User: How can an antibody grip a site that mixes exposed aromatic rings with acidic side chains? The target is a pentapeptide repeat-containing protein from Corynebacterium.

Target sequence: MYKQTPDTWFQEFAGRDISGKDFSGYDLTGINLEASICRGCSFRGAMLAWAILHNAYMKPVIASSEQLAHCEGFEADASEAVGMSL

Starting Fv: VH: EVQLLESGGGLVQPGGSLRLSCAASGFTISSFIMSWVRQAPGKGLEWVSAILRRTGKTYYADSVKGRFTISRDNSKNTLYLQMNSLRAEDTAVYYCAKVLSPYMPFDFWGQGTLVTVSS VL: DIQMTQSPSSLSASVGDRVTITCRASQSSETPANWYQQKPGKAPKLLIYATDKLQSGVPSRFSGSGSGTDFTLTISSLQPEDFATYYCQQFYDLKLTFGQGTKVEIK

Computed backbone of the complex, before any changes:
């Protein structure tokens, strides 16, 4: 079962440094993380369908390649420059 | 009670334009993913477009990208589909539907509105 | 892009029969499938979501299973009101995709 995502989260984190935030188990469908800094975030068991990751710093994060495959704008090369932990 | 009521269908010539409306009641459309799905006569269902909850980010099937625009007016609780450069293959019943996450089922559907593109 | 291919495209069955409809996705994923019933002149109705969960108000004779590329809708004992067209559907890579449909007709 997915945790319910607070309505404020959908726009709250774009462009922000949210390093280390634990998103485990949340339904993040459609969340806007554009240009955010997510170093050390956990997405364990989270739903990332249609999550917006353009220019997000996603290394390292706890997430599977399957979770990230359904996001918009995930750029493995840019994320790998920081270090990706799966 | 949840309701979705489509309107705006009709007969239009190839190259023409049409705007569909979907009035929602019983829920707030900006809280959910909203979508258009079409069905050509005697054919199966084809996803057309979606607009995401809260952010309003939009996505389109390749067959309509660049020609159709999904939008919503939250103050009227109404979803729209602007259809431009219409072709004969766009002839279909157009359904408005609510989509749930995380599993992405279409849990409520309107009655549909018929768009016929014919010379 | 994925394609979802249903088998069979149509079938004839009698009341009381066990009916199995399959849906095969062209790409493997952990994404679940959803199932819809549509009767002529009516909008589709959600039957099964998340591969195997019954929507509220749907009779228990409907069940779903599967994973990866292969998903199945089963009607354990077909009733007169079950003659309809059935669709599977999945979210994959920023798109929503339906199967082509399976028509269940009276034998």
């Amino acid at each position: 079962m997915y945790k319910q995502t607070p309505d404020t989260w959908f726009q709250e984190f774009a462009g922000r440094d949210i390093s280390g935030k634990d998103f485990s188990g949340y339904d993040l469908t459609g969340i806007n993380l554009e240009a955010s800094i997510c170093r050390g975030c956990s997405f364990r068991g989270a739903m990332l369908a249609w999550a917006i990751l353009h220019n997000a710093y996603m290394k390292p994060v706890i997430a599977s390649s399957e979770q990230l495959a359904h996001c918009e704008g995930f750029e493995a090369d840019a994320s790998e420059a920081v270090g990706m932990s799966l | 009670e949840v309701q979705l009521l489509e309107s705006g269908g009709g007969l239009v010539q190839p190259g023409g334009s049409l705007r569909l409306s979907c009035a929602a009641s019983g829920f707030t459309i900006s809280s959910f993913i909203m979508s258009w799905v079409r069905q050509a006569p005697g054919k199966g269902l084809e996803w057309v477009s979606a607009i995401l909850r809260r952010t309003g980010k939009t996505y389109y099937a390749d067959s309509v990208k660049g020609r159709f625009t999904i939008s919503r007016d939250n103050s009227k609780n109404t979803l729209y589909l602007q259809m431009n450069s219409l072709r004969a293959e766009d002839t279909a019943v157009y359904y408005c539907a609510k989509v749930l996450s995380p599993y992405m089922p279409f849990d409520f559907w309107g009655q549909g509105t018929l768009v016929t593109v014919s010379s | 892009d994925i394609q979802m291919t249903q088998s069979p495209s149509s079938l004839s069955a009698s009341v009381g029969d066990r009916v199995t409809i399959t849906c095969r996705a062209s790409q493997s994923s952990e994404t679940p499938a959803n199932w819809y019933q549509q009767k002529p002149g009516k909008a589709p109705k959600l039957l099964i979501y998340a591969t195997d969960k019954l929507q509220s108000g749907v009779p228990s004779r409907f069940s779903g299973s599967g994973s990866g590329t292969d998903f199945t809708l089963t009607i354990s004992s077909l009733q007169p009101e079950d003659f309809a067209t059935y669709y599977c559907q999945q979210f994959y890579d920023l798109k929503l995709t339906f199967g082509q449909g399976t028509k269940v007709e009276i034998k």

Reply: It has to cover the rings while leaving nearby charges either paired or solvated. All structures and outcomes here are predictions from modeled complexes, not measurements. Numbering is sequential along each chain; binder residues are marked VH or VL, and the rest are the target's.

User: VH Ser101 hydrogen-bonds to Asp27 and rests against Thr29. What does serine 101 to glycine do?

Reply: The mutant is a far poorer predicted binder, with no reliable pose. Losing the hydroxyl probably removes an anchor, and glycine may loosen CDR-H3.

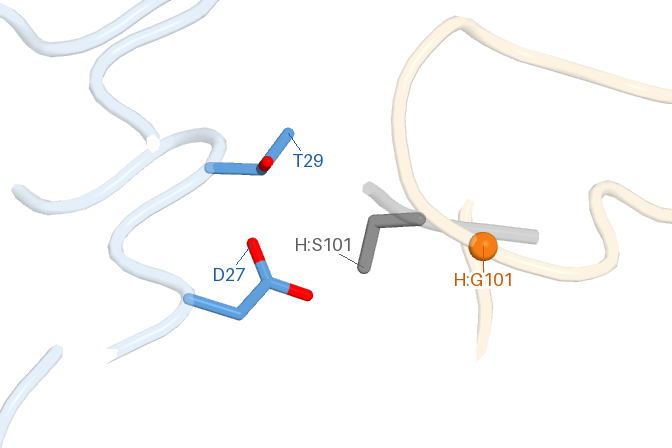
VH serine 101 to glycine, overlaid on the starting pose near Asp27 and Thr29, with the old side chain gray, the new orange and target residues blue. Dashes in these pictures mark polar contacts in a single prediction; the text goes by what most predictions agree on, which may be fewer bonds.

User: VL Phe91 contacts Ala49, Trp50 and His70, and VL Asp93 makes a backbone hydrogen bond to His70. What about phenylalanine 91 to aspartate with aspartate 93 to leucine?

Reply: The pair is predicted to be neutral and is not kept. VL Asp91 hydrogen-bonds to Trp50, perhaps offsetting lost packing, while VL Leu93 only grazes Ala69 and His70.

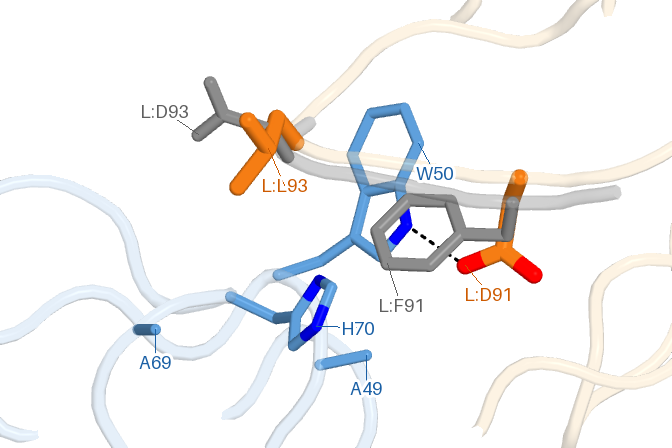
VL phenylalanine 91 to aspartate and aspartate 93 to leucine, with Ala49, Trp50, Ala69 and His70.

User: VH Thr55 lies against Phe10 and Gln11. And threonine 55 to alanine?

Reply: That is expected to give a weaker binder. Alanine reaches Gln11 but not Phe10, so it may cover this helix less well.

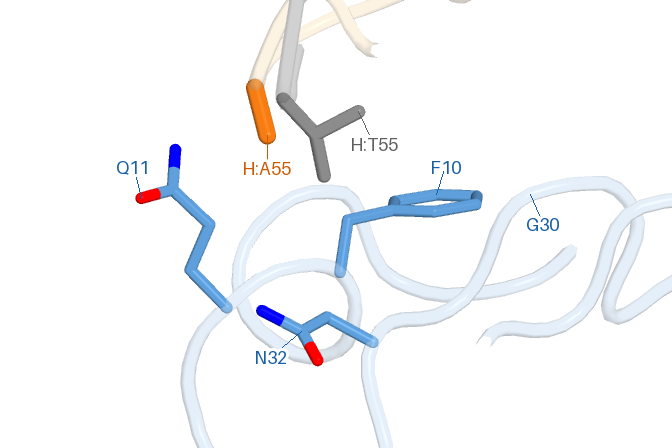
VH threonine 55 to alanine, with Phe10, Gln11, Gly30 and Asn32.

User: VH Arg53 touches Phe10, forms a salt bridge with Asp27 and hydrogen-bonds to Thr29's backbone. Suppose VH arginine 53 to serine accompanies VL phenylalanine 91 to tryptophan, beside Ala49, Trp50 and His70?

Reply: Together they are predicted to be strongly deleterious, and no dependable pose emerges. The missing charge pair, the bulkier ring or both could be responsible.

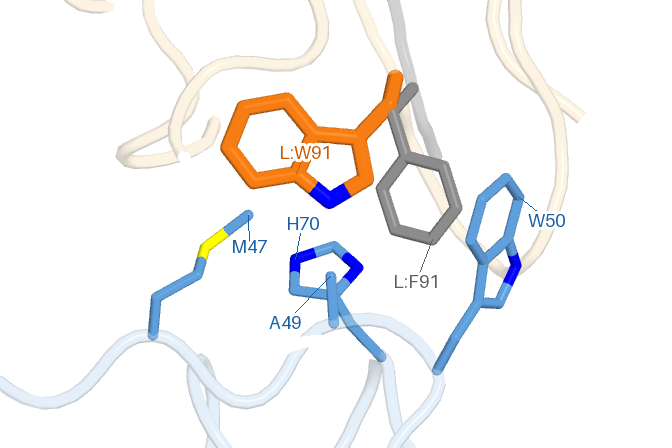
VL phenylalanine 91 to tryptophan, with Met47, Ala49, Trp50 and His70.

User: VH Ala50 touches Trp50, and VL Asp93 has its backbone bond to His70. How do VH alanine 50 to proline and VL aspartate 93 to glutamate fare?

Reply: They make a poorer predicted binder. Proline hardly meets Trp50, and glutamate contacts His70 without the hydrogen bond. Proline may also distort its strand, though neither substitution is isolated.

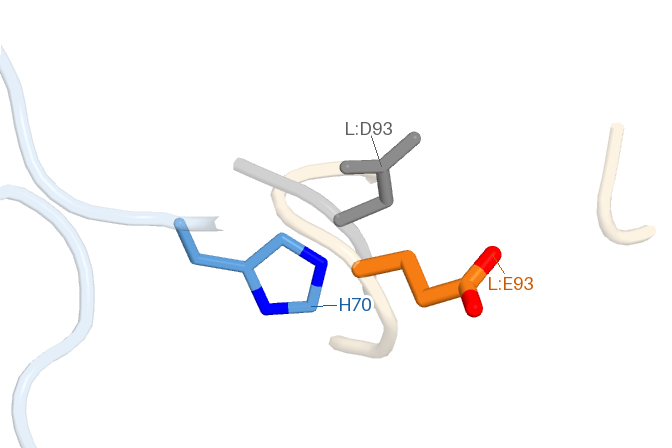
VL aspartate 93 to glutamate near His70, with the earlier binder overlaid on the new pose.

User: Next to VL Asp93, VL Leu94 contacts Trp50, Cys71 and Glu72, with a backbone hydrogen bond to Trp50. What follows from aspartate 93 to lysine and leucine 94 to arginine?

Reply: This mutant is a better predicted binder and becomes the current lead. VL Lys93 keeps the His70 bond and reaches Ala69. VL Arg94 preserves leucine's contacts and adds hydrogen bonds to the backbones of Ala69 and Cys71. Those bonds, and more positive charge facing an acidic target, plausibly explain the pair's gain.

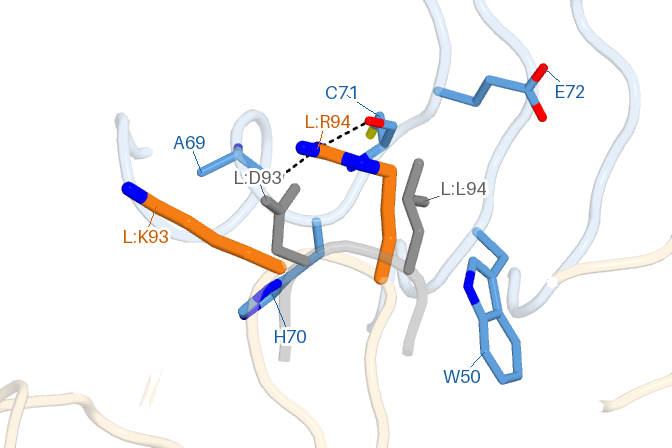
VL aspartate 93 to lysine and leucine 94 to arginine, with Trp50, Ala69, His70, Cys71 and Glu72.

User: VL Glu30 has a backbone hydrogen bond to Glu66, and VL Phe91 still meets Ala49, Trp50 and His70. What of glutamate 30 to tyrosine with phenylalanine 91 to methionine?

Reply: A weaker binder is expected. Methionine keeps the same neighbors, but tyrosine touches Glu66 without the hydrogen bond, and VL Arg94 loses its bond to Trp50. CDR-L3 may be seated less well.

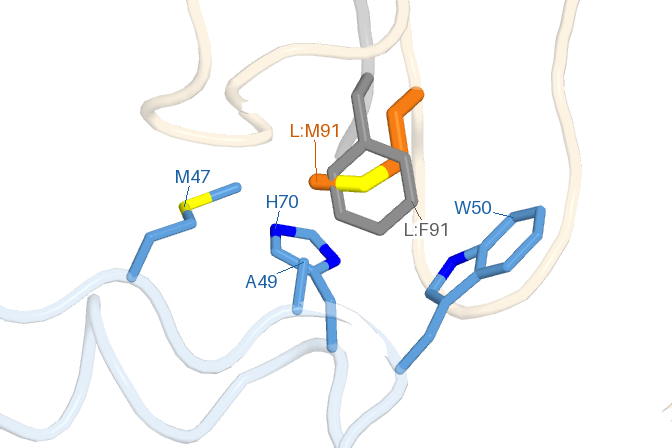
VL phenylalanine 91 to methionine, with Met47, Ala49, Trp50 and His70.

User: VH Ile33 rests on Trp50, and VH Ser101 meets Asp27 and Thr29. How about isoleucine 33 to leucine plus serine 101 to arginine?

Reply: The result is a much poorer predicted binder whose placement is uncertain. Arginine could in principle pair with Asp27 but may not fit serine's space; leucine's share is unknown.

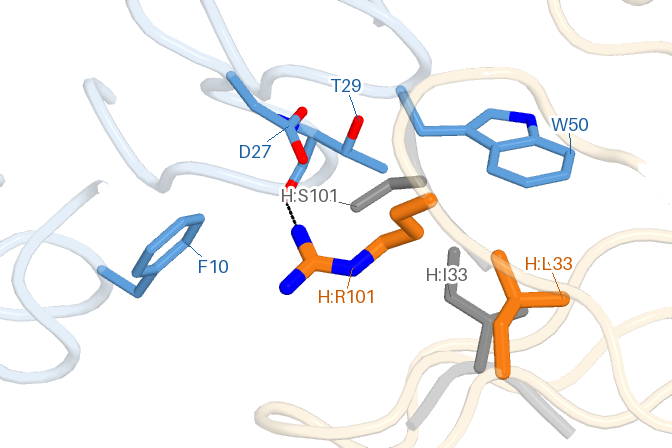
VH isoleucine 33 to leucine and serine 101 to arginine, with Phe10, Asp27, Thr29 and Trp50.

User: VH Tyr59 contacts Trp50 and hydrogen-bonds to Glu72. What if VH tyrosine 59 to threonine joins VL phenylalanine 91 to tyrosine, at the Ala49, Trp50 and His70 patch?

Reply: The combination is predicted to be deleterious. VL Tyr91 adds hydrogen bonds to the Trp50 and His70 backbones, but Glu72 loses both VH Tyr59 and its salt bridge with VH Lys57, which may be costly.

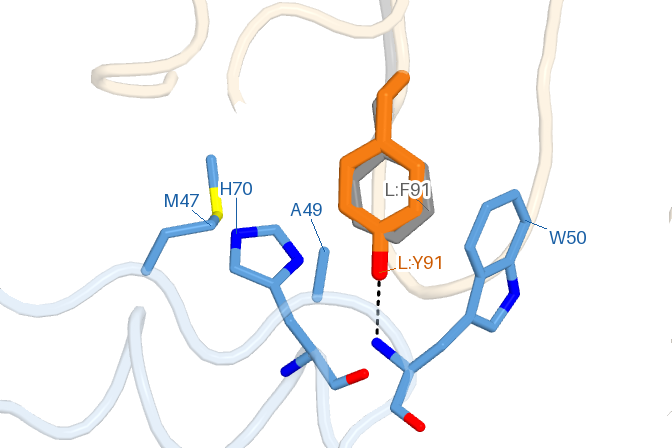
VL phenylalanine 91 to tyrosine in the double mutant, with Met47, Ala49, Trp50 and His70.

User: And VL phenylalanine 91 to tyrosine alone, at that same patch?

Reply: It too is expected to be a weaker binder, so the previous loss cannot simply be assigned to VH Thr59. The extra hydrogen bonds form again, but in both mutants VL Glu30 comes close to Glu66, and repulsion may outweigh them.

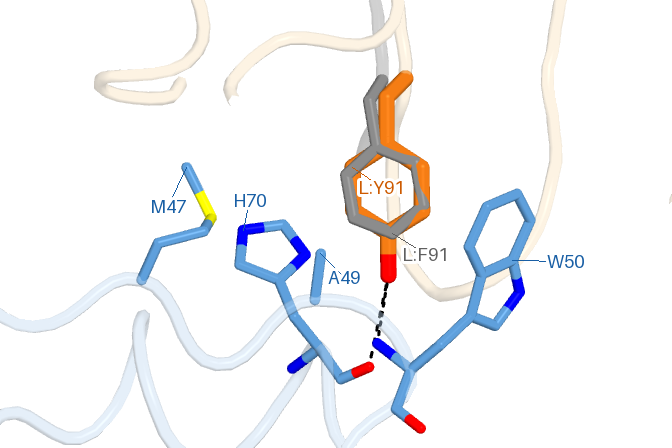
VL phenylalanine 91 to tyrosine alone, with Met47, Ala49, Trp50 and His70.

User: VH Lys57 touches Ile52 and pairs with Glu72, while VH Val99 has no stable target contact. What do lysine 57 to arginine and valine 99 to leucine bring?

Reply: They are predicted to be beneficial, and both join the current lead. Arginine keeps lysine's contacts, and the longer leucine reaches Trp50. Fuller burial of that ring is a likely reason, though the two effects cannot be separated.

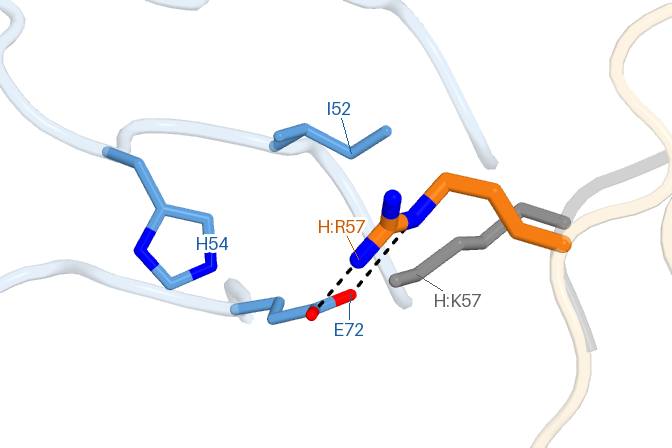
VH lysine 57 to arginine, with Ile52, His54 and Glu72.

User: VH Pro105 makes no lasting contact with the target. What happens with proline 105 to tyrosine?

Reply: A stronger binder is expected, and this becomes the current lead. Tyrosine makes no lasting contact either, but neighboring VH Met104 now meets Thr29 and Ala49, suggesting an indirect effect through the shape of CDR-H3.

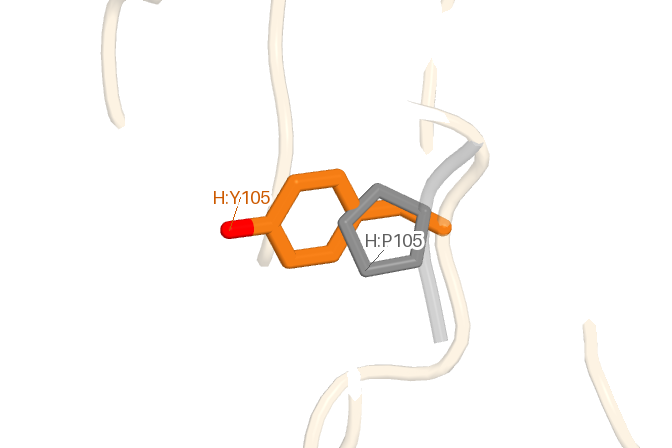
VH proline 105 to tyrosine, with no target residue near enough to draw.

User: What about VH isoleucine 33 to histidine, where isoleucine lies against Trp50?

Reply: It is predicted to be neutral, so isoleucine stays. Histidine touches Thr29 instead, apparently an even trade.

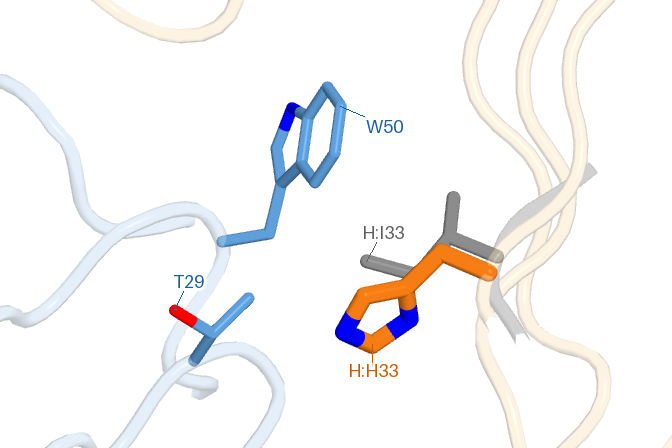
VH isoleucine 33 to histidine, with Thr29 and Trp50.

User: VH Leu52 also borders Trp50. How does leucine 52 to lysine compare?

Reply: It is a far poorer predicted binder. Lysine contacts Gly30 and Trp50 and even hydrogen-bonds to the Trp50 backbone, so lost contacts are not the explanation. Burying a charge without an acidic partner may be.

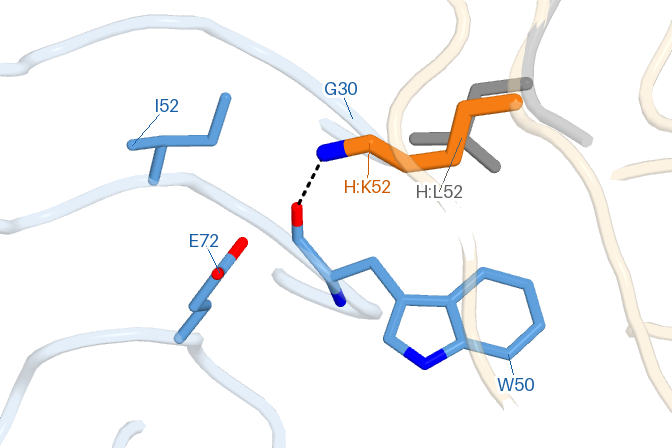
VH leucine 52 to lysine, with Gly30, Trp50, Ile52 and Glu72.

User: VH Arg54 lies on Phe10. And arginine 54 to lysine?

Reply: The substitution is predicted to be neutral and is left out. Lysine contacts Asp7 instead, suggesting that either long, basic side chain suits this edge.

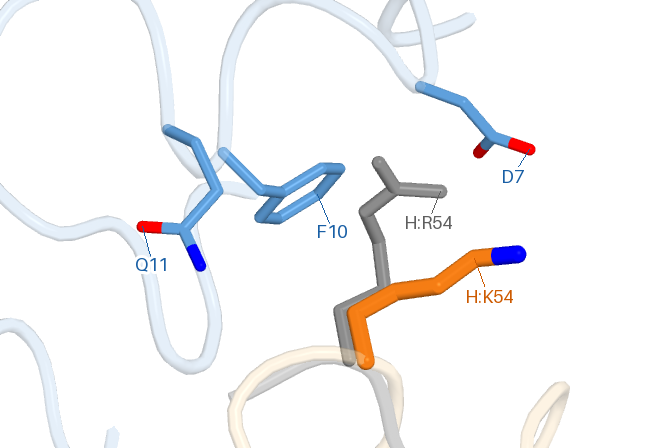
VH arginine 54 to lysine, with Asp7, Phe10 and Gln11.

User: Which design comes out best, and what does this target want?

Reply: The best carries VH Arg57, Leu99 and Tyr105 with VL Lys93 and Arg94. It is a far better predicted binder than the start, with a confidently modeled interface.

Final Fv: VH: EVQLLESGGGLVQPGGSLRLSCAASGFTISSFIMSWVRQAPGKGLEWVSAILRRTGRTYYADSVKGRFTISRDNSKNTLYLQMNSLRAEDTAVYYCAKLLSPYMYFDFWGQGTLVTVSS VL: DIQMTQSPSSLSASVGDRVTITCRASQSSETPANWYQQKPGKAPKLLIYATDKLQSGVPSRFSGSGSGTDFTLTISSLQPEDFATYYCQQFYKRKLTFGQGTKVEIK

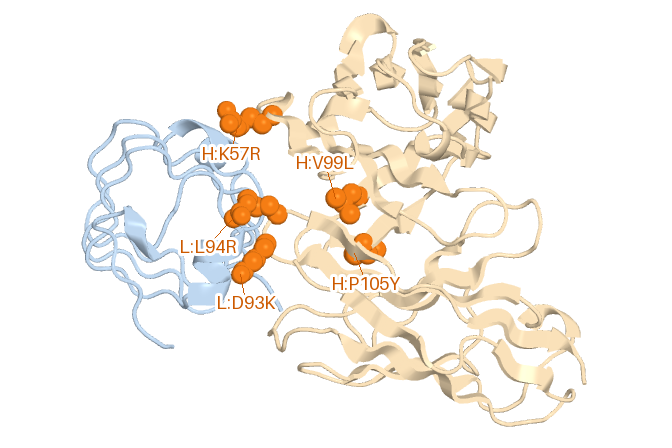
The whole final complex, with the target pale blue, the binder pale orange and side chains that differ from the start as orange spheres.

The predictions favor enclosing Trp50 with largely nonpolar side chains: VH Ile33, Ala50, Leu52, Tyr59, Leu99 and Met104, and VL Phe91 and Leu96. Around that core, they favor polar partners for the acids: small VH Ser101 for Asp27, VH Arg57 and Tyr59 for Glu72, and VH Arg53, now paired with Asp7. Long, basic side chains at VL 93 and 94 suit the stretch from Ala69 to Cys71, and VH Tyr105 seems to help indirectly.

They disfavor lysine at VH 52, tyrosine at VL 91, and trimming VH Ser101 or Thr55. Extra hydrogen bonds alone are a poor guide, especially when they come with a buried charge or bring two acids together.